# Mutating a nanobody against Treponema protein GX955_03260

The target was the UPF0102 protein GX955_03260 from Treponema sp., possibly just one domain of it.

Target sequence: MQKLKSTPLSTSEKGKKGEERAVRYLVEKNYEILEQNWRTRKGEIDIIAKQDECIIFVEVKTIPKGNIDTLSRLLDKQKQEKILKTAKYYLENNRQYSNYYIRFDVLVMGLASLEEVYHIENAFLE

Starting nanobody, numbered sequentially along the chain: DVQLVESGGGLVQPGGSLRLSCAASESRFYFPGLAWYRQGPGEQRELVAVISLTGNAVYADSVKGRFTISRDNAKNMVYLLMSNLRPEDTAVYYCNRIFGEPWGQGTQVTVSS

Here is the predicted structure of the unmutated complex.
């Protein structure tokens, strides 16, 4: 079983690499990872995490070269609504979290001046 | 829901300074990542500065080095300190979440000699 490294990263491979970095960031900040790439008929959530008494639904965005103008356009209302519906479905199927606080975060990878994760907590409301 | 109220605008001469304030009605524990936007006459609303809950800030190139966004989580306040103001900074300034609605009334900043 050999597999030589691939050449240039595709958009899909950059997205996967960004999500892997996002998970490491969250673990380093003492989040517990509950799910990755959690998919349903209602939508998809990139990462579901827990910290203290809070369930955090995380959207990961990798931008090739970003500045502040790209931040406001990362999620439209339709995507936000899909995330909210998918999160509700998750909570309905995980009633052990019924008394937890809920938070929606965005992690931005590749923002121009930083190699690090830009963490936008409470990026939108339910 | 979070209610955000902008204040501190006014008339100022070129080269002057002004500090805008944004008061949030919600608990500081869940105070969202906040942004200042502005909309000049006949222009689209543009993002000026963003500050995360933990205080990390990002700025538009047009204001970098002149504007400073900050927050006081104990007071549920976000500020925009504007220095070395120019006529092109004239706009209505809005405070909001990065991906949020609705928009408040904003606060007018006019830079004129």
């Amino acid at each position: 079983m050999q597999k030589l490294k691939s050449t240039p990263l595709s958009t899909s491979e950059k997205g996967k690499k960004g999500e892997e970095r996002a998970v490491r960031y969250l673990v380093e900040k003492n989040y517990e990872i509950l799910e990755q790439n959690w998919r349903t008929r209602k939508g998809e959530i990139d990462i579901i995490a827990k910290q203290d008494e809070c369930i955090i639904f995380v959207e990961v965005k990798t931008i090739p070269k970003g500045n502040i103008d790209t931040l406001s356009r990362l999620l439209d209302k339709q995507k936000q609504e899909k995330i909210l519906k998918t999160a509700k479905y998750y909570l309905e199927n995980n009633r052990q979290y019924s008394n937890y606080y809920i938070r929606f975060d965005v992690l931005v990878m590749g923002l121009a001046s930083l190699e690090e994760v830009y963490h936008i907590e409470n990026a939108f409301l339910e | 829901d979070v209610q955000l109220v902008e204040s501190g605008g006014g008339l100022v001469q070129p080269g002057g300074s002004l500090r805008l304030s944004c008061a949030a009605s919600e608990s500081r524990f869940y105070f969202p990542g906040l942004a200042w936007y502005r909309q000049g006459p006949g222009e689209q609303r543009e993002l000026v500065a963003v500050i995360s809950l933990t205080g990390n800030a990002v700025y538009a190139d047009s204001v970098k080095g002149r504007f400073t966004i900050s927050r006081d989580n104990a007071k549920n306040m976000v500020y925009l300190l504007m220095s070395n103001l120019r006529p092109e900074d004239t706009a209505v300034y809005y405070c909001n979440r990065i991906f949020g609605e609705p928009w408040g009334q904003g606060t007018q900043v006019t830079v004129s000699s």

Every structure and binding outcome here was computed rather than measured.

## 1. Ile51Trp + Leu53Tyr

The Ile51Trp + Leu53Tyr mutant's predicted affinity sank below that of the baseline, the starting nanobody. In the binder's CDR2, Ile51 had grazed target Tyr118, while Leu53 had rested against target Glu121 and hydrogen-bonded to it through its own backbone. The mutant could not be placed reliably on the target. The larger aromatic side chains may have distorted the loop, but neither was tested alone.

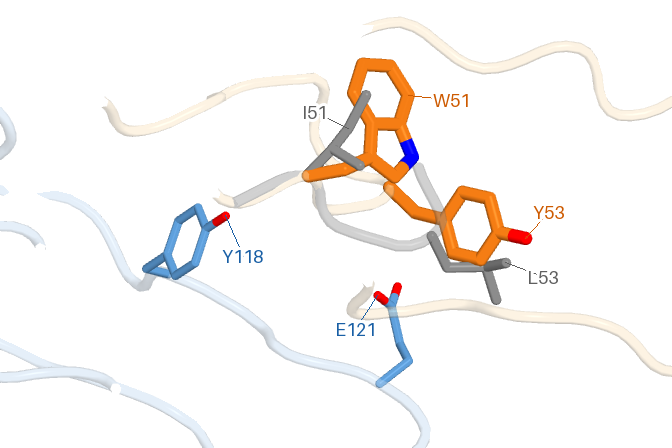
Leu53Tyr and Ile51Trp laid onto the earlier pose near Tyr118 and Glu121, with old side chains gray, new ones orange and target residues blue. Here and below, any dashes link polar atoms that lie close in one sampled model; the text counts only contacts that most of the models share.

## 2. Ser52Asn

Ser52Asn was predicted to strengthen binding. The CDR2 serine had only brushed target Tyr118, His119 and Glu121. Asparagine lay against Tyr118, formed a hydrogen bond to it through the binder's backbone, and used its side chain to bond to the backbone of His119. An amide reaches farther than a serine hydroxyl, which probably let it meet this polar partner. The mutant became the baseline.

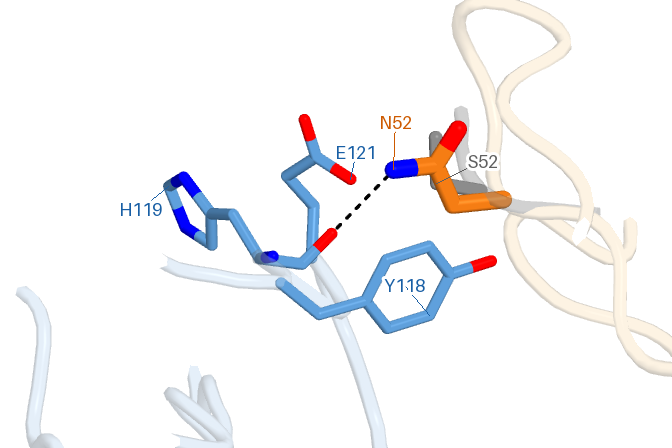
Ser52Asn beside target Tyr118, His119 and Glu121.

## 3. Tyr59Ile + Ile98Ser

With Tyr59Ile + Ile98Ser, the modelled grip on the target loosened greatly, and no dependable pose emerged. Binder Tyr59 in CDR2 had made only glancing contact with target Ile68, but Ile98 in CDR3 had sat against target Leu71 and Ile120. A small, polar serine would cover those hydrophobic side chains poorly, although the mutation at 59 may also have contributed. The baseline stood.

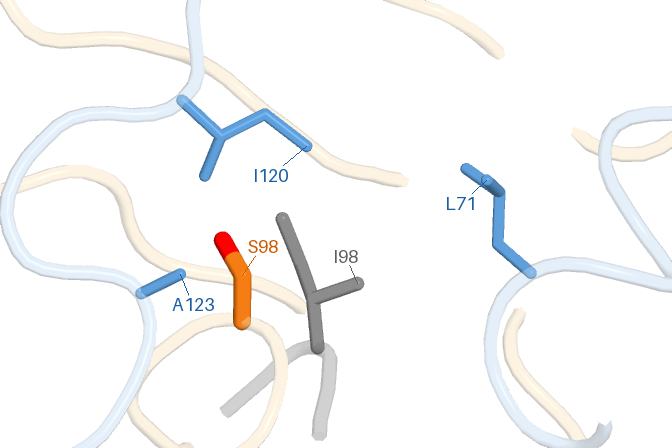
Ile98Ser with target Leu71, Ile120 and Ala123.

## 4. Phe31Ile + Val58Leu + Ile98Gly

Introduced into the baseline, Phe31Ile + Val58Leu + Ile98Gly impaired predicted binding and was set aside. Binder position 31 in CDR1 had no lasting contact either way, and Leu58 in CDR2 kept valine's partners, target Ile68, Leu111 and Tyr118. Gly98, however, gave up target Leu71 and Ile120 and merely skimmed Ala123.

New backbone hydrogen bonds, from binder Val50 to target Tyr118 and from binder Phe99 to target Ala123, did not compensate. The missing hydrophobic side chain at 98 was the likeliest cause.

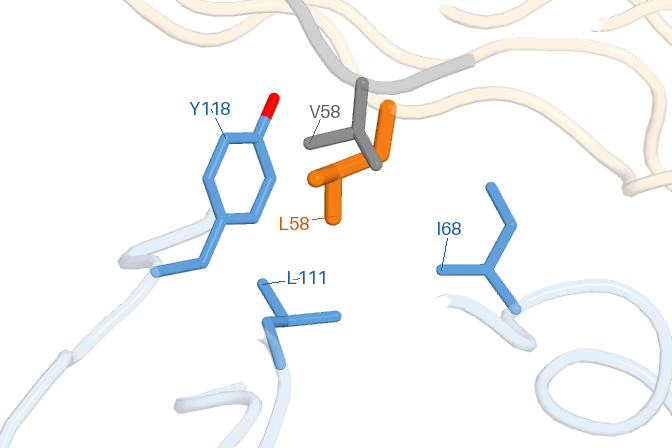
Val58Leu among target Ile68, Leu111 and Tyr118.

## 5. Asn52Leu + Arg97Thr

The computed affinity of Asn52Leu + Arg97Thr fell far below the baseline's, leaving the binding position uncertain. Leucine resembles asparagine in size but has no amide, so it could not have reproduced the side-chain bond to target His119. Binder Arg97 in CDR3 had only grazed target Leu125, though it might have supported its own loop. Neither mutation was kept.

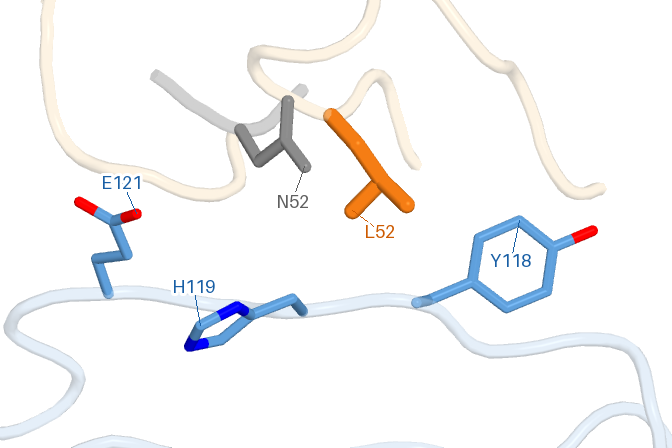
Asn52Leu near target Tyr118, His119 and Glu121.

## 6. Glu101Asp

Glu101Asp was predicted to leave binding about unchanged. The CDR3 glutamate had no persistent partner in this baseline model, whereas the shorter aspartate formed a salt bridge with target Lys77. Charge pairs exposed to water often gain little, because both partners are already well solvated, and that may have applied here. The baseline kept glutamate.

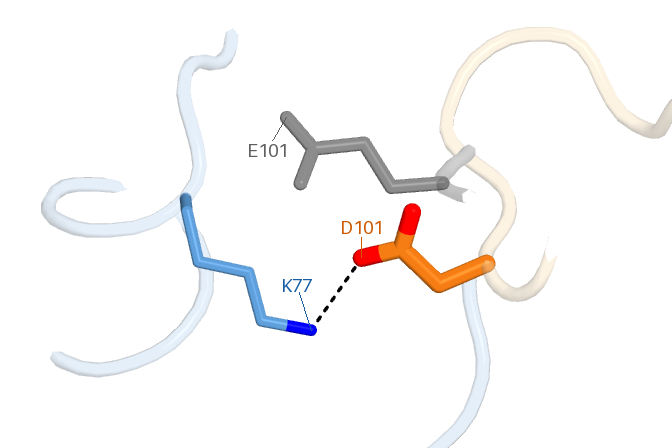
Glu101Asp and target Lys77.

## 7. Phe31Ile + Phe99Trp

Phe31Ile + Phe99Trp tightened the predicted grip. Binder position 31 again stayed clear of the target. In CDR3, Phe99 had nestled among target Ser72, Leu75, Val106, Ile120 and Ala123, with its backbone hydrogen-bonded to Gln80. Tryptophan preserved all of this, extended to Leu71 and Leu74, and donated a hydrogen bond to the Leu71 backbone, although binder Ile98 lost touch with Leu71.

An indole offers both a broad nonpolar face and an NH group, which suits a greasy pocket with an available carbonyl. Trp99 was therefore the more plausible contributor, but it was not isolated. Both mutations entered the baseline.

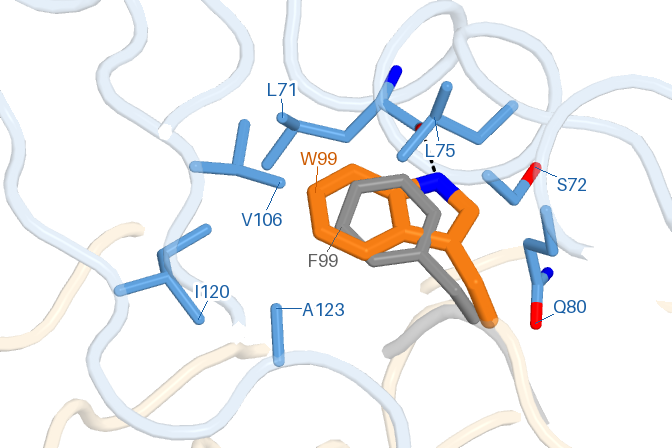
Phe99Trp surrounded by target Leu71, Ser72, Leu75, Gln80, Val106, Ile120 and Ala123.

## 8. Arg97Asp + Trp99Ile

Placed in the new baseline, Arg97Asp + Trp99Ile severely impaired computed binding and yielded no trustworthy complex. Isoleucine is hydrophobic, but it lacks the indole's breadth and its donor for the backbone of target Leu71. Asp97 also reversed the binder's charge near target Leu125. Either change could have been damaging, and both were dropped.

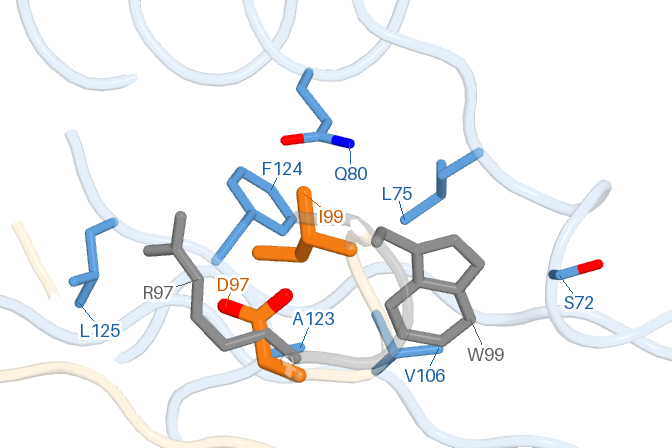
Trp99Ile and Arg97Asp laid onto the earlier pose, near target Ser72, Leu75, Gln80, Val106, Ala123 and Leu125.

## 9. Gly33Leu

The Gly33Leu mutant's expected affinity dropped far below the baseline's. This CDR1 glycine had made only faint contact with target Ile120 and Glu121, yet replacing it left no credible pose. There was probably too little room for leucine: a residue with few contacts can still matter by being small. Glycine was retained.

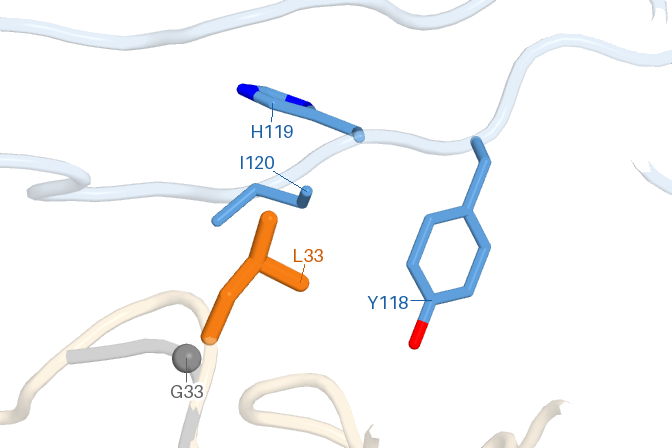
Gly33Leu laid onto the earlier pose beside target Tyr118, His119 and Ile120.

## 10. Tyr30Met + Val50Gln + Val58Ile + Tyr59Ala

Tyr30Met + Val50Gln + Val58Ile + Tyr59Ala was predicted to weaken binding sharply, and the model found no convincing placement. Binder Val50 in CDR2 had lain against target Ile68, Leu71 and Tyr118, and Val58 against Ile68, Leu111 and Tyr118. Binder Tyr30 and Tyr59 had made little or no contact. A polar glutamine on that hydrophobic surface was a reasonable suspect, though the mutations could not be separated. The baseline was unchanged.

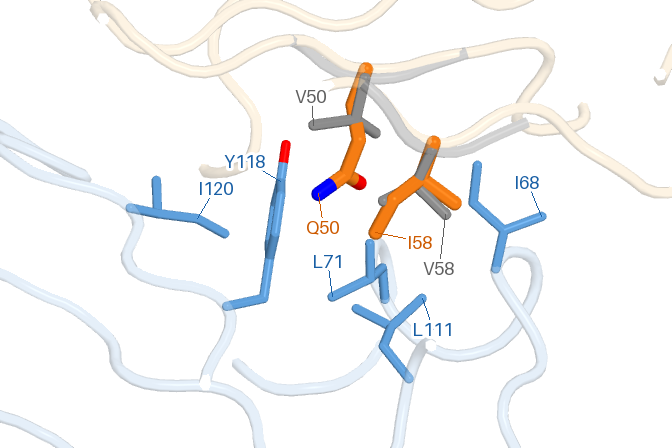
Val58Ile and Val50Gln laid onto the earlier pose by target Ile68, Leu71, Leu111, Tyr118 and Ile120.

## 11. Pro32Leu + Gly33Ala + Thr54Arg + Glu101Asp

With Pro32Leu + Gly33Ala + Thr54Arg + Glu101Asp, the computed grip tightened. In CDR1, Pro32 had touched target Asn122; Leu32 instead met the nonpolar target Leu125, while the backbone of binder Ile31 gained a hydrogen bond to Asn122. Ala33 kept glycine's light contacts, suggesting that a methyl group fitted where leucine had not.

In CDR2, the previously unengaged position 54 now paired a positive arginine with target Glu121. Binder Glu101 had formed a salt bridge with target Lys77 in this baseline's model, and Asp101 simply leaned on that lysine. The gain could not be assigned to any one mutation, and all were carried forward.

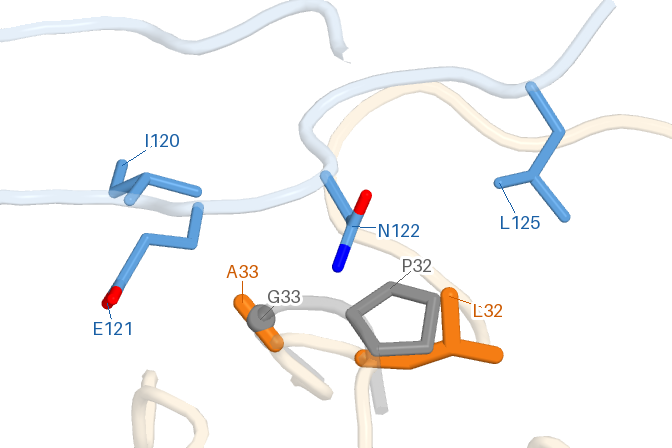
Pro32Leu and Gly33Ala alongside target Ile120, Glu121, Asn122 and Leu125.

## 12. Leu32Met + Asn52Leu + Leu53Arg + Tyr59Phe

Added to the baseline, Leu32Met + Asn52Leu + Leu53Arg + Tyr59Phe greatly impaired predicted binding and was not adopted. Binder Met32 left target Leu125 for Glu121 and Asn122. Leu52 still touched target Tyr118 but lost the hydrogen bonds to it and to His119. Arg53 gained a salt bridge with target Glu121, and Phe59, like tyrosine, hardly reached target Ile68.

Elsewhere, binder Ile31 lost its bond to target Asn122, while binder Val50 and Asn56 lost their hold on Tyr118. The new charge pair apparently could not offset this wider unravelling.

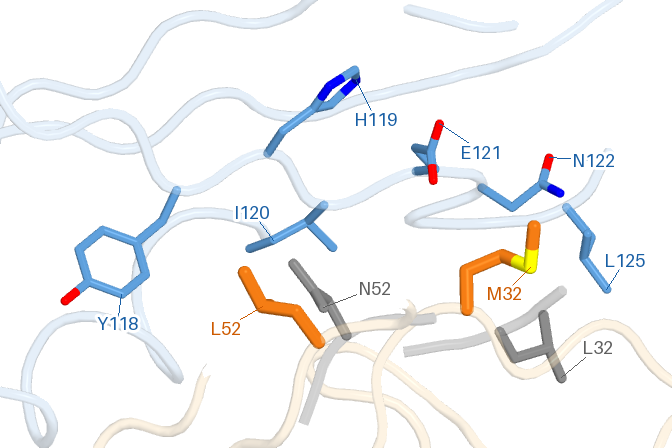
Asn52Leu and Leu32Met along target Tyr118, His119, Ile120, Glu121, Asn122 and Leu125.

## 13. Leu34Trp + Val58Leu + Ile98Leu

The predicted affinity of Leu34Trp + Val58Leu + Ile98Leu rose above the baseline's. Binder Val58 had been touching target Ile68 and Tyr118, and the longer leucine also reached Leu111. Leu98 maintained the hydrophobic contact with target Ile120, while position 34 in CDR1 engaged the target neither before nor after. In the binder's framework, Ala60 gained contact with target Ile68 and Tyr37 lost contact with Ser72.

Fuller coverage of the Ile68 patch may have helped, as might an indirect effect of Trp34. Val58Leu had also appeared in the fourth mutant, where the loss of the side chain at 98 could have masked any benefit. This mutant became the baseline.

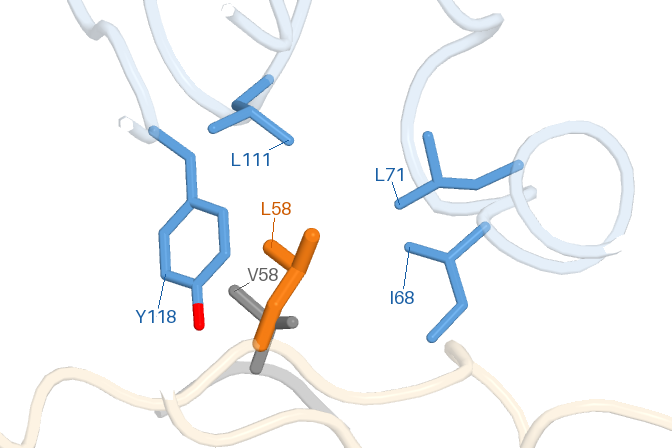
Val58Leu with target Ile68, Leu71, Leu111 and Tyr118.

## 14. Val50Tyr + Arg54Lys + Ala57Tyr + Tyr59Arg

Val50Tyr + Arg54Lys + Ala57Tyr + Tyr59Arg was predicted to weaken binding greatly. Binder Tyr50 met target Leu71 and Ile120 in place of valine's partner, Tyr118. Lys54 kept the positive charge but lost the salt bridge to target Glu121. Tyr57 gave up alanine's slight contact with target Tyr118, and Arg59 remained at the fringe of target Ile68.

Binder Leu32 gained contact with target Asn122, but Asn52, although unmutated, lost its interactions with Tyr118 and His119. The added bulk may have pushed CDR2 away from that target strand. None of these mutations was kept.

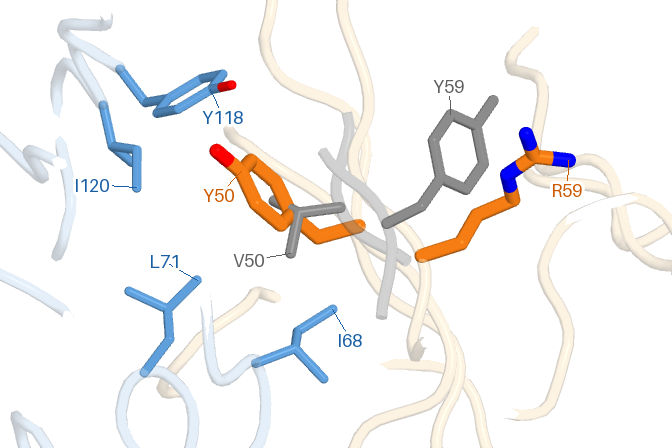
Val50Tyr and Tyr59Arg near target Ile68, Leu71, Tyr118 and Ile120.

## 15. Leu32Ile + Ile51Val

Leu32Ile + Ile51Val neither tightened nor loosened the modelled grip appreciably. Binder Ile32 met target Leu125 as leucine had, and Val51 skimmed target Tyr118 as isoleucine had. These conservative aliphatic exchanges preserved the contacts, consistent with the level outcome. The baseline stayed in place.

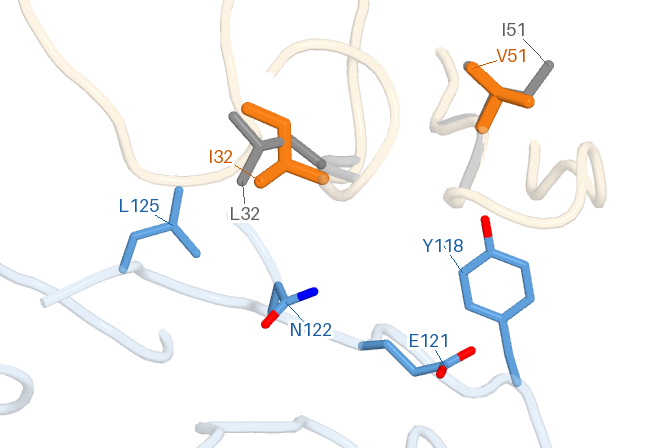
Leu32Ile and Ile51Val with target Tyr118, Glu121, Asn122 and Leu125.

## 16. Asn52Ile

Swapped into the baseline, Asn52Ile impaired predicted binding and was discarded. Isoleucine lay against target Tyr118 and Ile120 but lost the hydrogen bonds to Tyr118 and His119. Binder Val50 also left Tyr118, and binder Leu58 and Ala60 left target Ile68, although Asp101 gained a salt bridge with target Lys77. This single mutation supported the inference that asparagine's polar bonding positioned the surrounding loop in a way nonpolar contact could not.

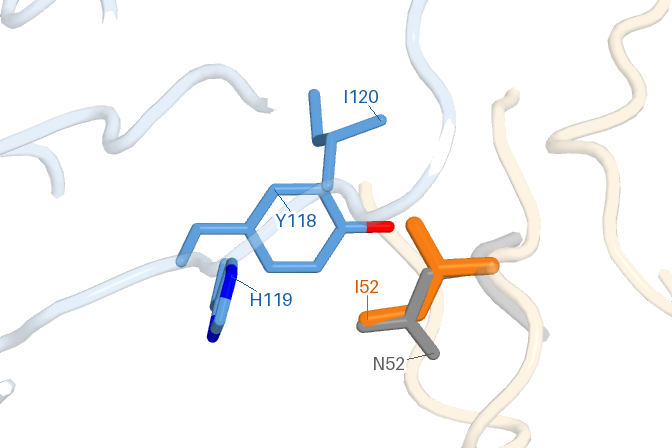
Asn52Ile beside target Tyr118, His119 and Ile120.

## What the predictions favored

The best design was the thirteenth mutant. Its interface was modelled with confidence, and it was predicted to bind far better than the starting nanobody. It carried Phe31Ile + Pro32Leu + Gly33Ala + Leu34Trp + Ser52Asn + Thr54Arg + Val58Leu + Ile98Leu + Phe99Trp + Glu101Asp.

Final sequence: DVQLVESGGGLVQPGGSLRLSCAASESRFYILAWAWYRQGPGEQRELVAVINLRGNALYADSVKGRFTISRDNAKNMVYLLMSNLRPEDTAVYYCNRLWGDPWGQGTQVTVSS

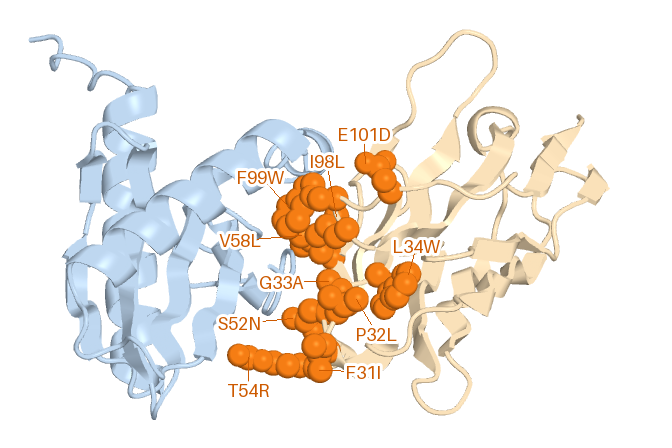
The whole final complex, with the target pale blue, the binder pale orange and side chains that differ from the start as orange spheres.

Against the target's hydrophobic surface, the predictions favored a large aromatic at binder position 99. Tryptophan filled the pocket formed by target Leu71, Leu74, Leu75, Val106, Ile120 and Ala123 while bonding to the Leu71 backbone. Aliphatic binder residues covered the rest: Leu98 on target Ile120, Val50 on Tyr118, Leu58 on Ile68, Leu111 and Tyr118, and leucine or isoleucine at 32 on Leu125. Framework Leu47 and Ala60 added contact with Ile68.

Along target Tyr118 to Asn122, the predictions favored well-placed polar groups. The clearest case was binder Asn52, which outperformed both serine and isoleucine in single mutations. Binder Arg54 paired with target Glu121, although its contribution was never isolated.

The models argued most directly against a bulky side chain at binder position 33 and an aliphatic one at 52. Combined mutants also cautioned against serine or glycine at 98, isoleucine at 99, glutamine or tyrosine at 50, and replacing Arg97. Added salt bridges were no substitute for hydrophobic coverage and the hydrogen bonds around position 52.